# Substitutions in an antibody Fv against a Pirellulaceae DUF7674 protein

The starting design is an antibody Fv that sits on a DUF7674 domain-containing protein from Pirellulaceae, mainly through its VL loops, with support from CDR-H2 of VH. All structures and binding outcomes here are computed rather than measured.

Target sequence: MIDRAEMMQAIVSSCPAFAADYDAFVAEWKDESEIPYYLALGGFAQYVISLLETADRLRLQAAFEMIERLHIEGDKYVREAATTGILESLQNTSLHSQTKPDQFLEFLRPVSLRYWRKLEEFWEKGTIITDD

Starting design: VH: QVQLTESGPGLVAPSQSLSITCTVSGFSLTSYDVHWVRQPPGKGLEWLVVIHYNGNEDYNSALKSRLSISKDNSKSQVFLKMNSLQTDDTAMYYCARGKTLDYWGQGTTLTVSS VL: DIELTQSPATLSVTPGDSVSLSCRASQSVIEFLHWYQQKSHESPRLLIKYIKYRNSGIPSRFSGSGSGTDFTLSINSVETEDFGMYFCQQSRFNAATFGGGTKLEIK

Computed backbone of the complex, before any changes:
Amino acid sequence: MIDRAEMMQAIVSSCPAFAADYDAFVAEWKDESEIPYYLALGGFAQYVISLLETADRLRLQAAFEMIERLHIEGDKYVREAATTGILESLQNTSLHSQTKPDQFLEFLRPVSLRYWRKLEEFWEKGTIITDD
Amino acid sequence: QVQLTESGPGLVAPSQSLSITCTVSGFSLTSYDVHWVRQPPGKGLEWLVVIHYNGNEDYNSALKSRLSISKDNSKSQVFLKMNSLQTDDTAMYYCARGKTLDYWGQGTTLTVSS
Amino acid sequence: DIELTQSPATLSVTPGDSVSLSCRASQSVIEFLHWYQQKSHESPRLLIKYIKYRNSGIPSRFSGSGSGTDFTLSINSVETEDFGMYFCQQSRFNAATFGGGTKLEIK
């Protein structure tokens, strides 16, 4: 079971090209006993968007395998963070300049795809997202 | 040194349009979002609009039909327009930087009066 | 639309008292909740970002706590320079919704 304390290291281990950005973030927050995890996840989402911009399919596949693993192996906090910290950010059209959220559909694994669709409904209708 | 400075017309008649400019220094408009926020006299803060570092825009839904925002990255300027002004648009208008609004301008007063 | 409700509307205290200001969201803002101070005739200034992280230069007597929908700004041993308005603000959905404010005033 992946908890909040293990989440970011699990991400970096699966997505080592994100490590430099994450290390810079941690250094910025070195005086805090706990980093702001949702801000760090926003950084990971920007990294994933950059992979789409450069058409880096292997790293995209690795990123979405990690996101799926967070949904399957994460505790309650980590599962919500994967949905509302990562997937919600990837759907945010304001973070995309040359890309569109729908370009991620081919990379989404089965559990993450279900939450992706629930988020789309939330954006359209305001429907509260519940854990399966 | 991060600075934001608002400039605008001061006094405008009802039904006319507002144009105000936020001039920034100490950071690039390609790296930071800029927001507009207003404060009617004696009242709280009301968010109006953001232009993101990448040029995308998000609006207060209640005011969206009357607002537009744009920027000139090379001149370090952000422009707010508001149409169909009424007396209840009288307020201090601020621009502010970033996701957390960490730097604010001094504000510019708009009075809408006949 | 997300509403932020701040309470109390006015809080009258003597310097040296410790106080707590409440902000409640109509739906979860997760951790995207920030606090601002506005003194008379001044622009707002960022105090606390992401629930609990003090902005650069903010004294340690200011602290934030909470989660999801229920948030608190605490001021330990209020100083005379702390009197003014306090606003919470959420940034979860790219919109910057503000609460109605709490006025901190001298008793």

Numbering runs sequentially along each chain and follows no antibody scheme. In CDR-L1, VL I30, E31 and F32 gather around target Y38. In CDR-L2, VL Y50 rests on target L39, VL Y53 lies against target W29, E32 and P36, and VL K52 forms a salt bridge with target E34.

In CDR-L3, VL R92 pairs with target E88, VL F93 meets target F122 and W123, and VL N94 hydrogen-bonds to target N92 and S94. VH H52, N54, N56 and D58 also converge on target S94, mostly through hydrogen bonds.

## Trial 1: VL K49W

Against the target, the VL K49W form is predicted to perform better than the starting design. The lysine at this framework position only grazes target W29, whereas tryptophan packs against target W29 and L39. A broad ring plausibly covers this hydrophobic patch better in the current pose.

Elsewhere, VL Y50 gains contact with target P36 and Y38, VH N54 gains a hydrogen bond to the backbone of target L95, and VL Y53 loses its bond to the backbone of target E34. This variant becomes the running best.

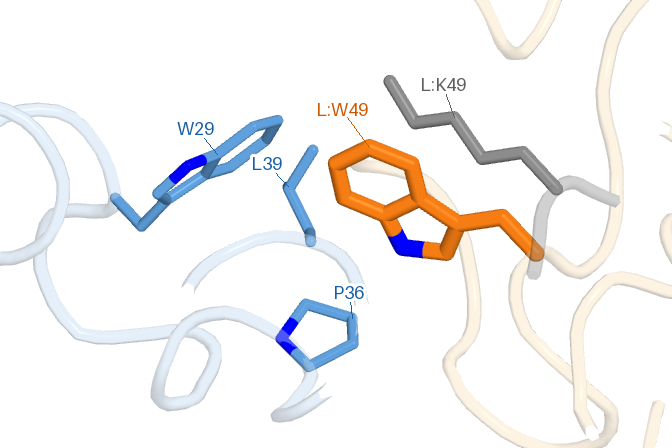
VL K49W beside target W29, P36 and L39, with the old side chain in gray, the new one in orange and the target's residues in blue. Only one of the repeated predictions is pictured each time, with dashes for its possible hydrogen bonds; the discussion ignores those that don't recur across predictions.

## Trial 2: VL E31A

The computed binding verdict for VL E31A is much worsened. The glutamate packs against target Y38 and Y77 and hydrogen-bonds to the latter. With alanine, the Fv has no reliable placement. A methyl group is probably too small to replace those interactions, and the substitution is dropped.

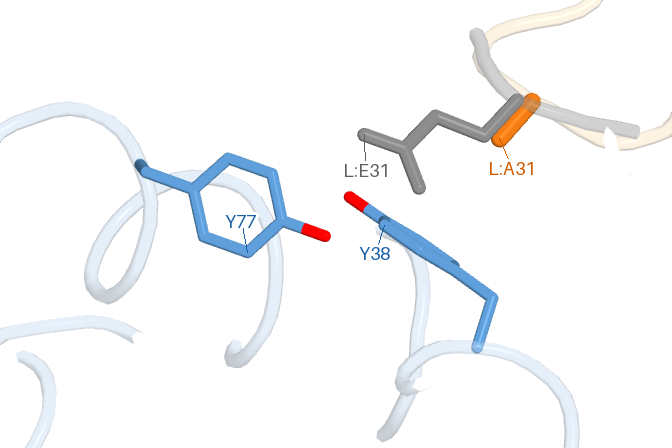
VL E31A laid onto the earlier design's pose, with target Y38 and Y77.

## Trial 3: VL F93V

With VL F93V, the binder is predicted to hold the target far less firmly. Phenylalanine lies against the aromatic rings of target F122 and W123, while the valine variant yields no trustworthy pose. This version of the interface may depend on that ring packing, which a short, branched side chain would struggle to reproduce. The running best stands.

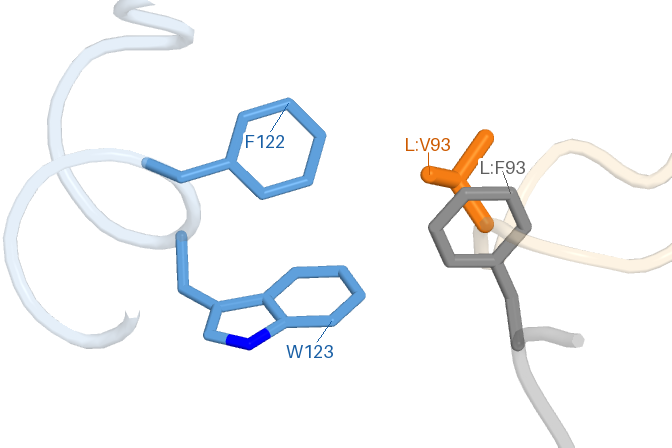
VL F93V with target F122 and W123.

## Trial 4: VH D58L and VL N94L

The form carrying VH D58L and VL N94L is predicted to perform far worse than the running best. VH D58 hydrogen-bonds to target S94, and VL N94 to target N92. Leucine side chains can make neither bond, and the variant cannot be placed with confidence. This polar patch probably needs polar partners, though the loss cannot be assigned to either substitution alone. Neither is kept.

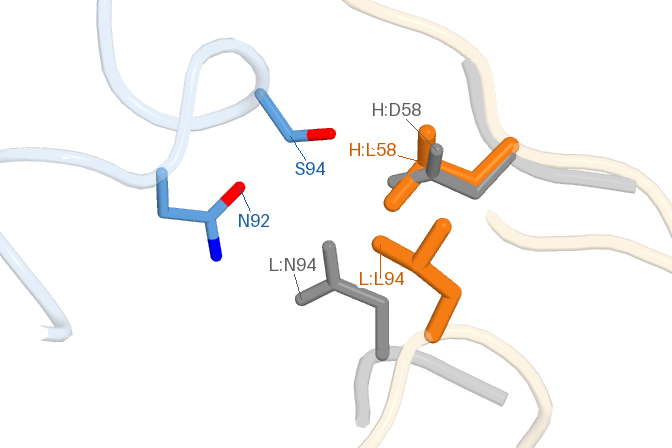
VL N94L and VH D58L laid onto the earlier design's pose, with target N92 and S94.

## Trial 5: VL E31I and VL F93A

For VL E31I with VL F93A, the predicted verdict is improved binding. Isoleucine keeps the packing against target Y38 but gives up target Y77, including the hydrogen bond. Alanine still touches target W123 but no longer reaches target F122.

The pose shifts. VL Y53 gains packing with target E32 and a bond to the backbone of target E34, and VL R92 meets target W123. Contacts disappear between VH N54 and target L95, VL F32 and target Y38, and VL Y50 and target P36.

A hydrophobic partner for target Y38, together with the shift, may make the ring at VL 93 dispensable, but this trial does not separate the substitutions. Both carry forward.

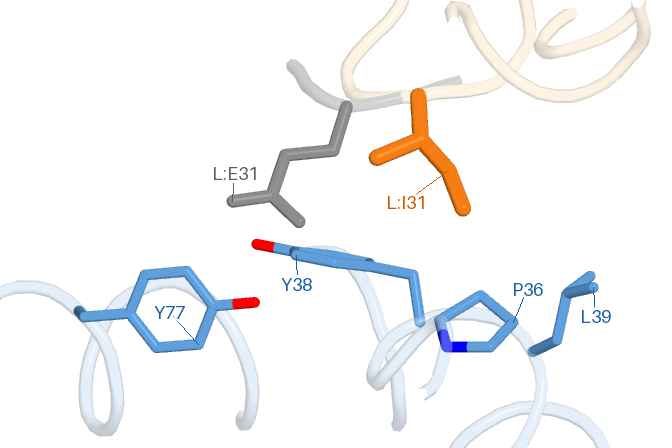
VL E31I with target P36, Y38, L39 and Y77.

## Trial 6: VL W49K

With the reversion VL W49K, the binder is predicted to hold the target more firmly. In the shifted pose, tryptophan contacts target W29 but no longer target L39, and the restored lysine only brushes target W29. The value of tryptophan seems to depend on the pose, although the contacts do not explain why lysine is now preferred. VL K49 returns to the running best.

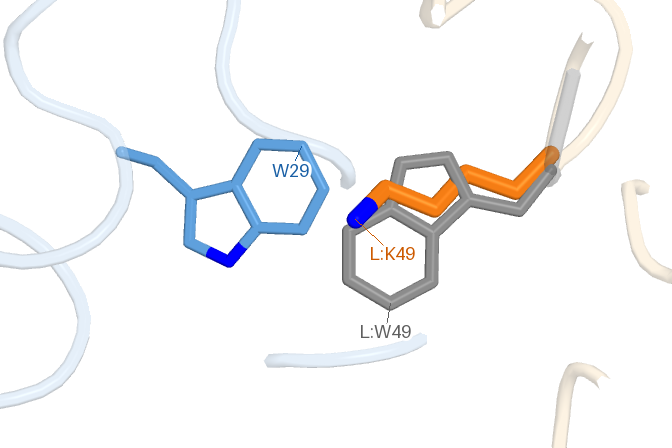
VL W49K with target W29.

## Trial 7: VL Y50D and VL Y53F

Against the target, the form with VL Y50D and VL Y53F is computed to perform far worse than the running best. VL Y50 rests on target L39, while VL Y53 packs against target W29, E32 and P36 and bonds to the backbone of target E34.

No dependable pose emerges for the variant. Aspartate would put a charge beside a leucine, and phenylalanine lacks tyrosine's hydrogen-bonding hydroxyl. Either could be responsible, and both are discarded.

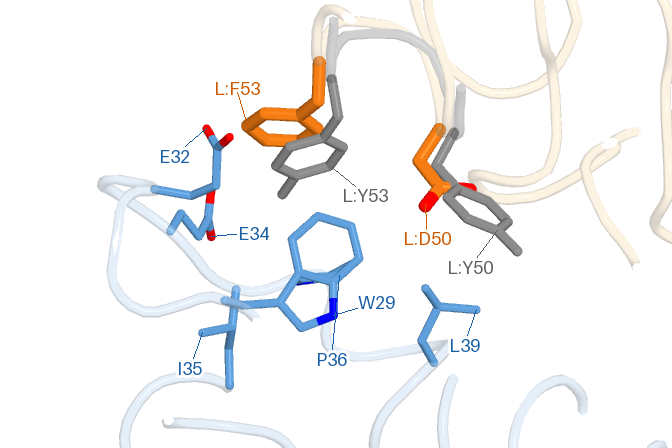
VL Y53F and VL Y50D laid onto the earlier design's pose, with target W29, E32, E34, I35, P36 and L39.

## Trial 8: VH K99E

The modelled binding verdict for VH K99E is improved. This CDR-H3 lysine has no persistent contact with the target, and glutamate only skims target L39, so direct contacts explain little. One possibility is that replacing a positive charge with a negative one alters the local electrostatics or the way the loop sits. VH E99 joins the running best.

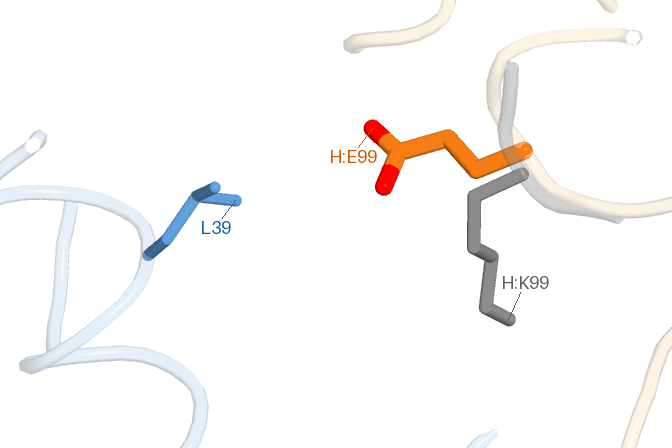
VH K99E with target L39.

## Trial 9: VH N54T

With VH N54T, the binder is expected to hold the target about as firmly as before. Threonine preserves asparagine's hydrogen bond to the backbone of target S94 and adds packing against target L95, H96 and S97. VH H52 also gains a bond to target S94, and VH Y53 reaches target L95.

The added contacts bring no clear benefit, perhaps because the shared backbone bond is what matters here. The running best retains VH N54.

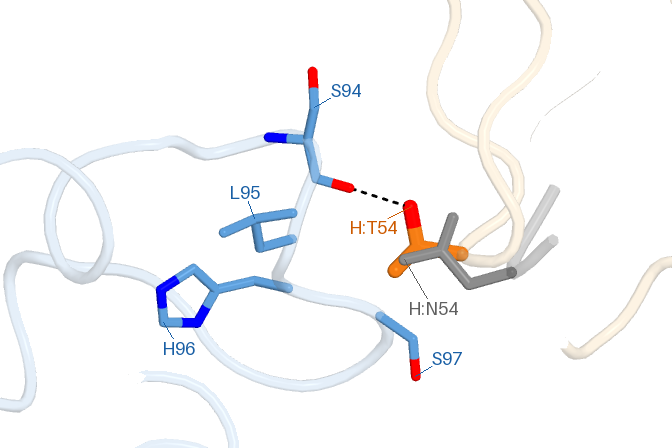
VH N54T with target S94, L95, H96 and S97.

## Trial 10: VL Y50M

The VL Y50M form is predicted to perform worse than the running best. Tyrosine now spans target W29 and L39, while methionine reaches only the leucine. A flexible hydrophobic chain apparently replaces just part of what the flat ring offers. VL Y50 stays.

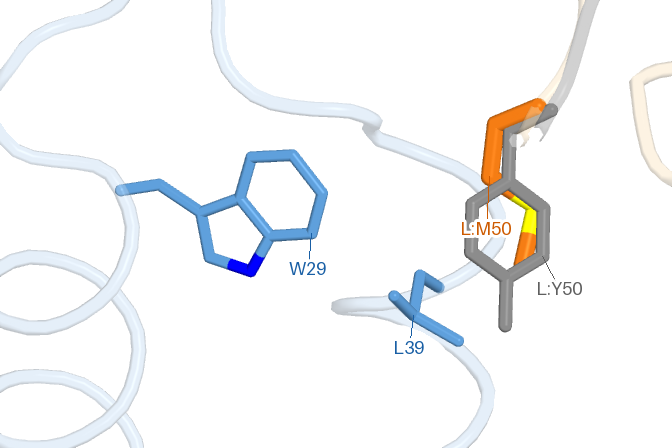
VL Y50M with target W29 and L39.

## Trial 11: VH D58L and VL Y50P

For VH D58L with VL Y50P, predicted binding is greatly worsened. The substitutions remove the carboxylate that bonds to target S94 and the ring that covers target W29 and L39, and the Fv's position becomes uncertain. Proline may also distort CDR-L2. As in trial 4, VH D58L comes with another change, so its own cost is unknown. The running best is unchanged.

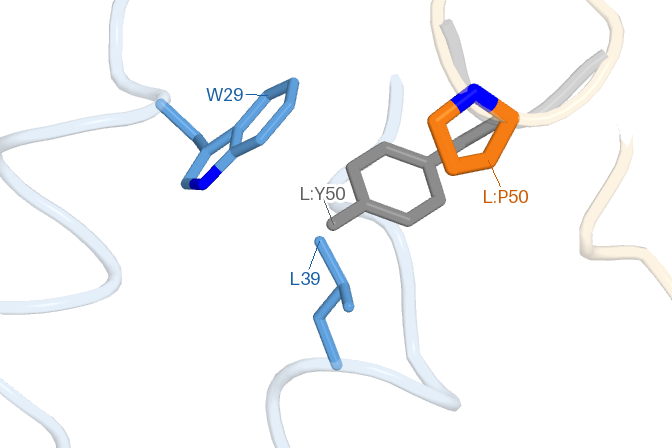
VL Y50P laid onto the earlier design's pose, with target W29 and L39.

## Trial 12: VL Y53I

With VL Y53I, the modelled binder holds the target far less firmly. Tyrosine combines packing against target W29, E32 and P36 with a hydrogen bond to the backbone of target E34. Isoleucine offers neither a flat face nor a polar tip, and no convincing pose results. Hydrophobicity alone appears insufficient, and the substitution is set aside.

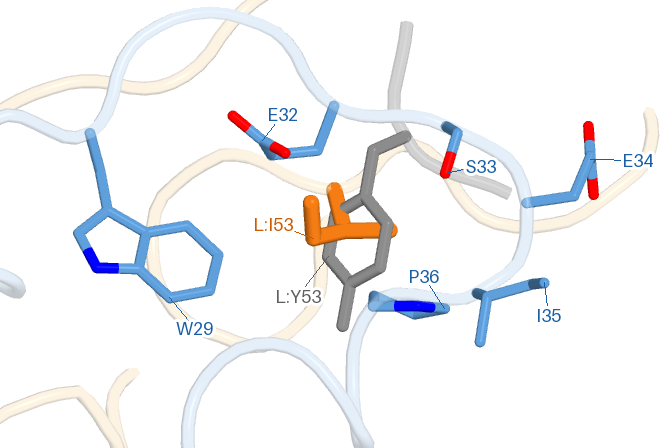
VL Y53I with target W29, E32, S33, E34, I35 and P36.

## Trial 13: VL Y53N

Against the target, the VL Y53N form is predicted to perform far worse than the running best. Asparagine hydrogen-bonds to target E32, but tyrosine's packing and its bond to the backbone of target E34 are gone. Together with trial 12, this suggests that the site needs ring surface and polar reach in the same side chain. VL Y53 remains.

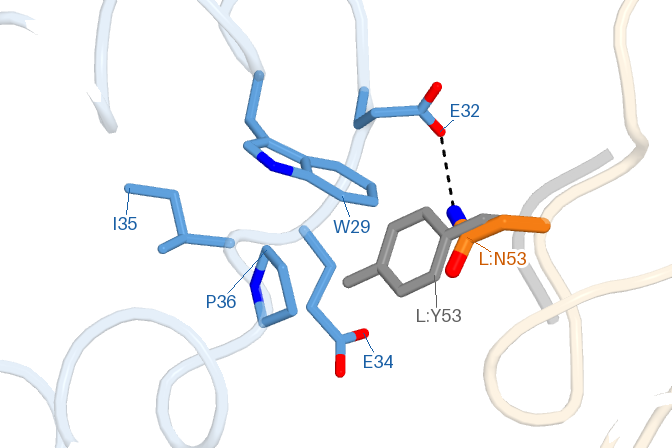
VL Y53N with target W29, E32, E34, I35 and P36.

## Trial 14: VL I31E

The computed verdict for the reversion VL I31E is sharply worsened binding. Like isoleucine, glutamate packs against target Y38, and it also recovers the hydrogen bond to target Y77. VL K49 gains packing with target W29, and VL Y53 gains a bond to the backbone of target I35.

These gains do not explain the decline. Removing water from a carboxylate beside an aromatic ring may cost more than the bonds repay. This trial isolates VL 31 and supports isoleucine in the present background, so VL I31 is retained.

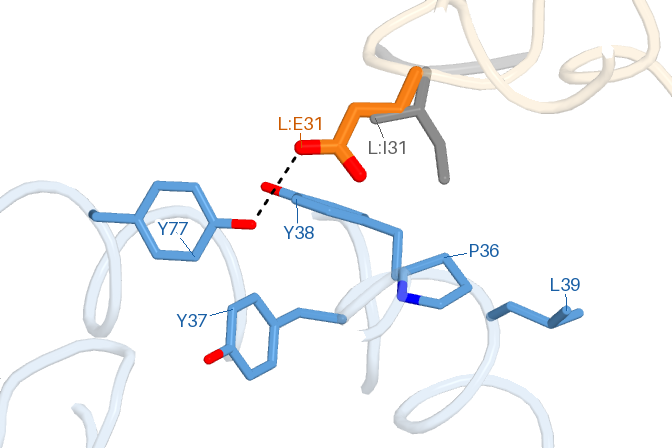
VL I31E with target P36, Y37, Y38, L39 and Y77.

## Trial 15: VH D58E and VL Y50F

With VH D58E and VL Y50F, the binder is predicted to hold the target much less firmly. The longer glutamate loses the hydrogen bond to target S94 and makes only glancing contact with target T93 and S94. Phenylalanine keeps target L39 but loses target W29. Both substitutions are conservative, which suggests that exact geometry matters at one or both sites. Neither carries forward.

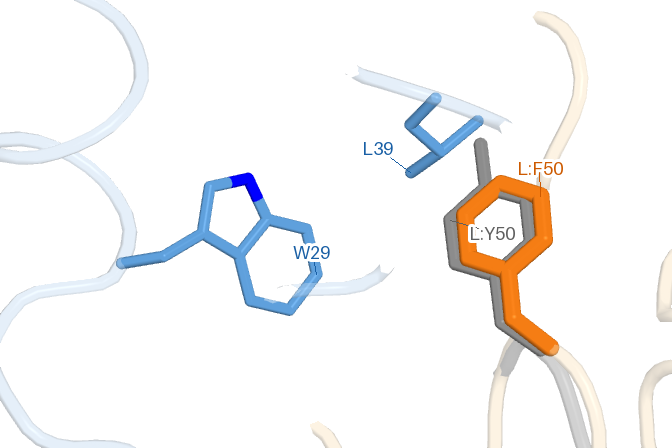
VL Y50F with target W29 and L39.

## Trial 16: VL R92E

The VL R92E form is computed to perform far worse than the running best. Arginine's salt bridge with target E88 disappears, and the Fv adopts a different pose, in which VL E92 makes a backbone hydrogen bond with target R114 and a hydrogen bond to target Y115. Repulsion from target E88 plausibly disfavors the earlier arrangement. VL R92 is kept.

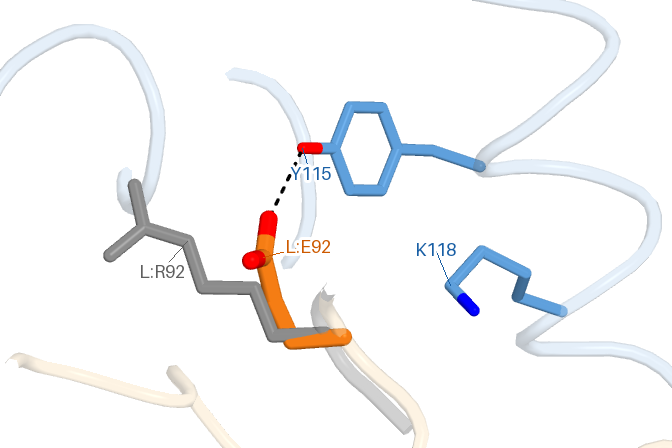
VL R92E with the old binder laid onto the new pose, beside target Y115 and K118.

## Trial 17: VL I31E and VL N94G

For VL I31E with VL N94G, predicted binding is much worsened. Glutamate maintains contact with target Y38, but glycine loses asparagine's hydrogen bonds to target N92 and S94. New packing between VL I30 and target T84 does not compensate. Since VL I31E alone causes a large decline, the share due to glycine is unclear. Both are dropped.

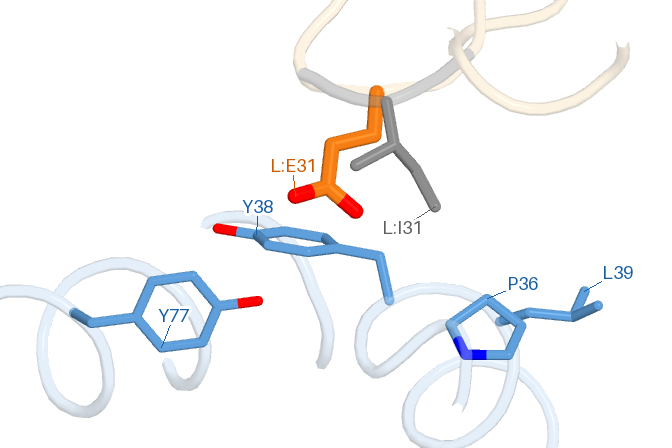
VL I31E with target P36, Y38, L39 and Y77.

## The final design

The best design overall is the one from trial 8, carrying VL E31I, VL F93A and VH K99E, with VL 49 back at its original lysine. It is predicted to bind far better than the starting design, and its interface is modelled with confidence.

Final sequence: VH: QVQLTESGPGLVAPSQSLSITCTVSGFSLTSYDVHWVRQPPGKGLEWLVVIHYNGNEDYNSALKSRLSISKDNSKSQVFLKMNSLQTDDTAMYYCARGETLDYWGQGTTLTVSS VL: DIELTQSPATLSVTPGDSVSLSCRASQSVIIFLHWYQQKSHESPRLLIKYIKYRNSGIPSRFSGSGSGTDFTLSINSVETEDFGMYFCQQSRANAATFGGGTKLEIK

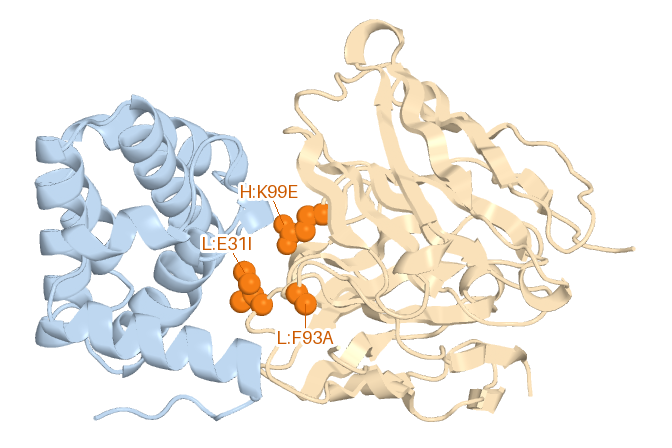
The whole final complex, with the target in pale blue, the binder in pale orange and the side chains that differ from the start as orange spheres.

## What this target wants from a binder

The predictions favor hydrophobic and aromatic cover for target W29, P36, Y38 and L39. VL I30 and I31 serve target Y38, while tyrosines at VL 50 and 53 cover the rest, with VL Y53 also bonding to the target backbone. Positive side chains at VL 52 and 92 pair with target E34 and E88, although only the latter pairing is tested.

Around target S94, the favored design keeps a polar network of VH H52, N54, N56 and D58 with VL N94, and threonine does about as well at VH 54. Glutamate is preferred over lysine at VH 99 despite little contact. Alanine is accepted at VL 93 alongside VL I31, and the preference at VL 49 depends on the surrounding design.

The predictions argue against non-aromatic replacements for the CDR-L2 tyrosines, reversing the charge at VL 92, and returning glutamate to VL 31 in the final background. Alanine at VL 31 and valine at VL 93 are disfavored in the earlier background. Changes to VH D58 and VL N94 also look risky, though that evidence comes only from paired substitutions.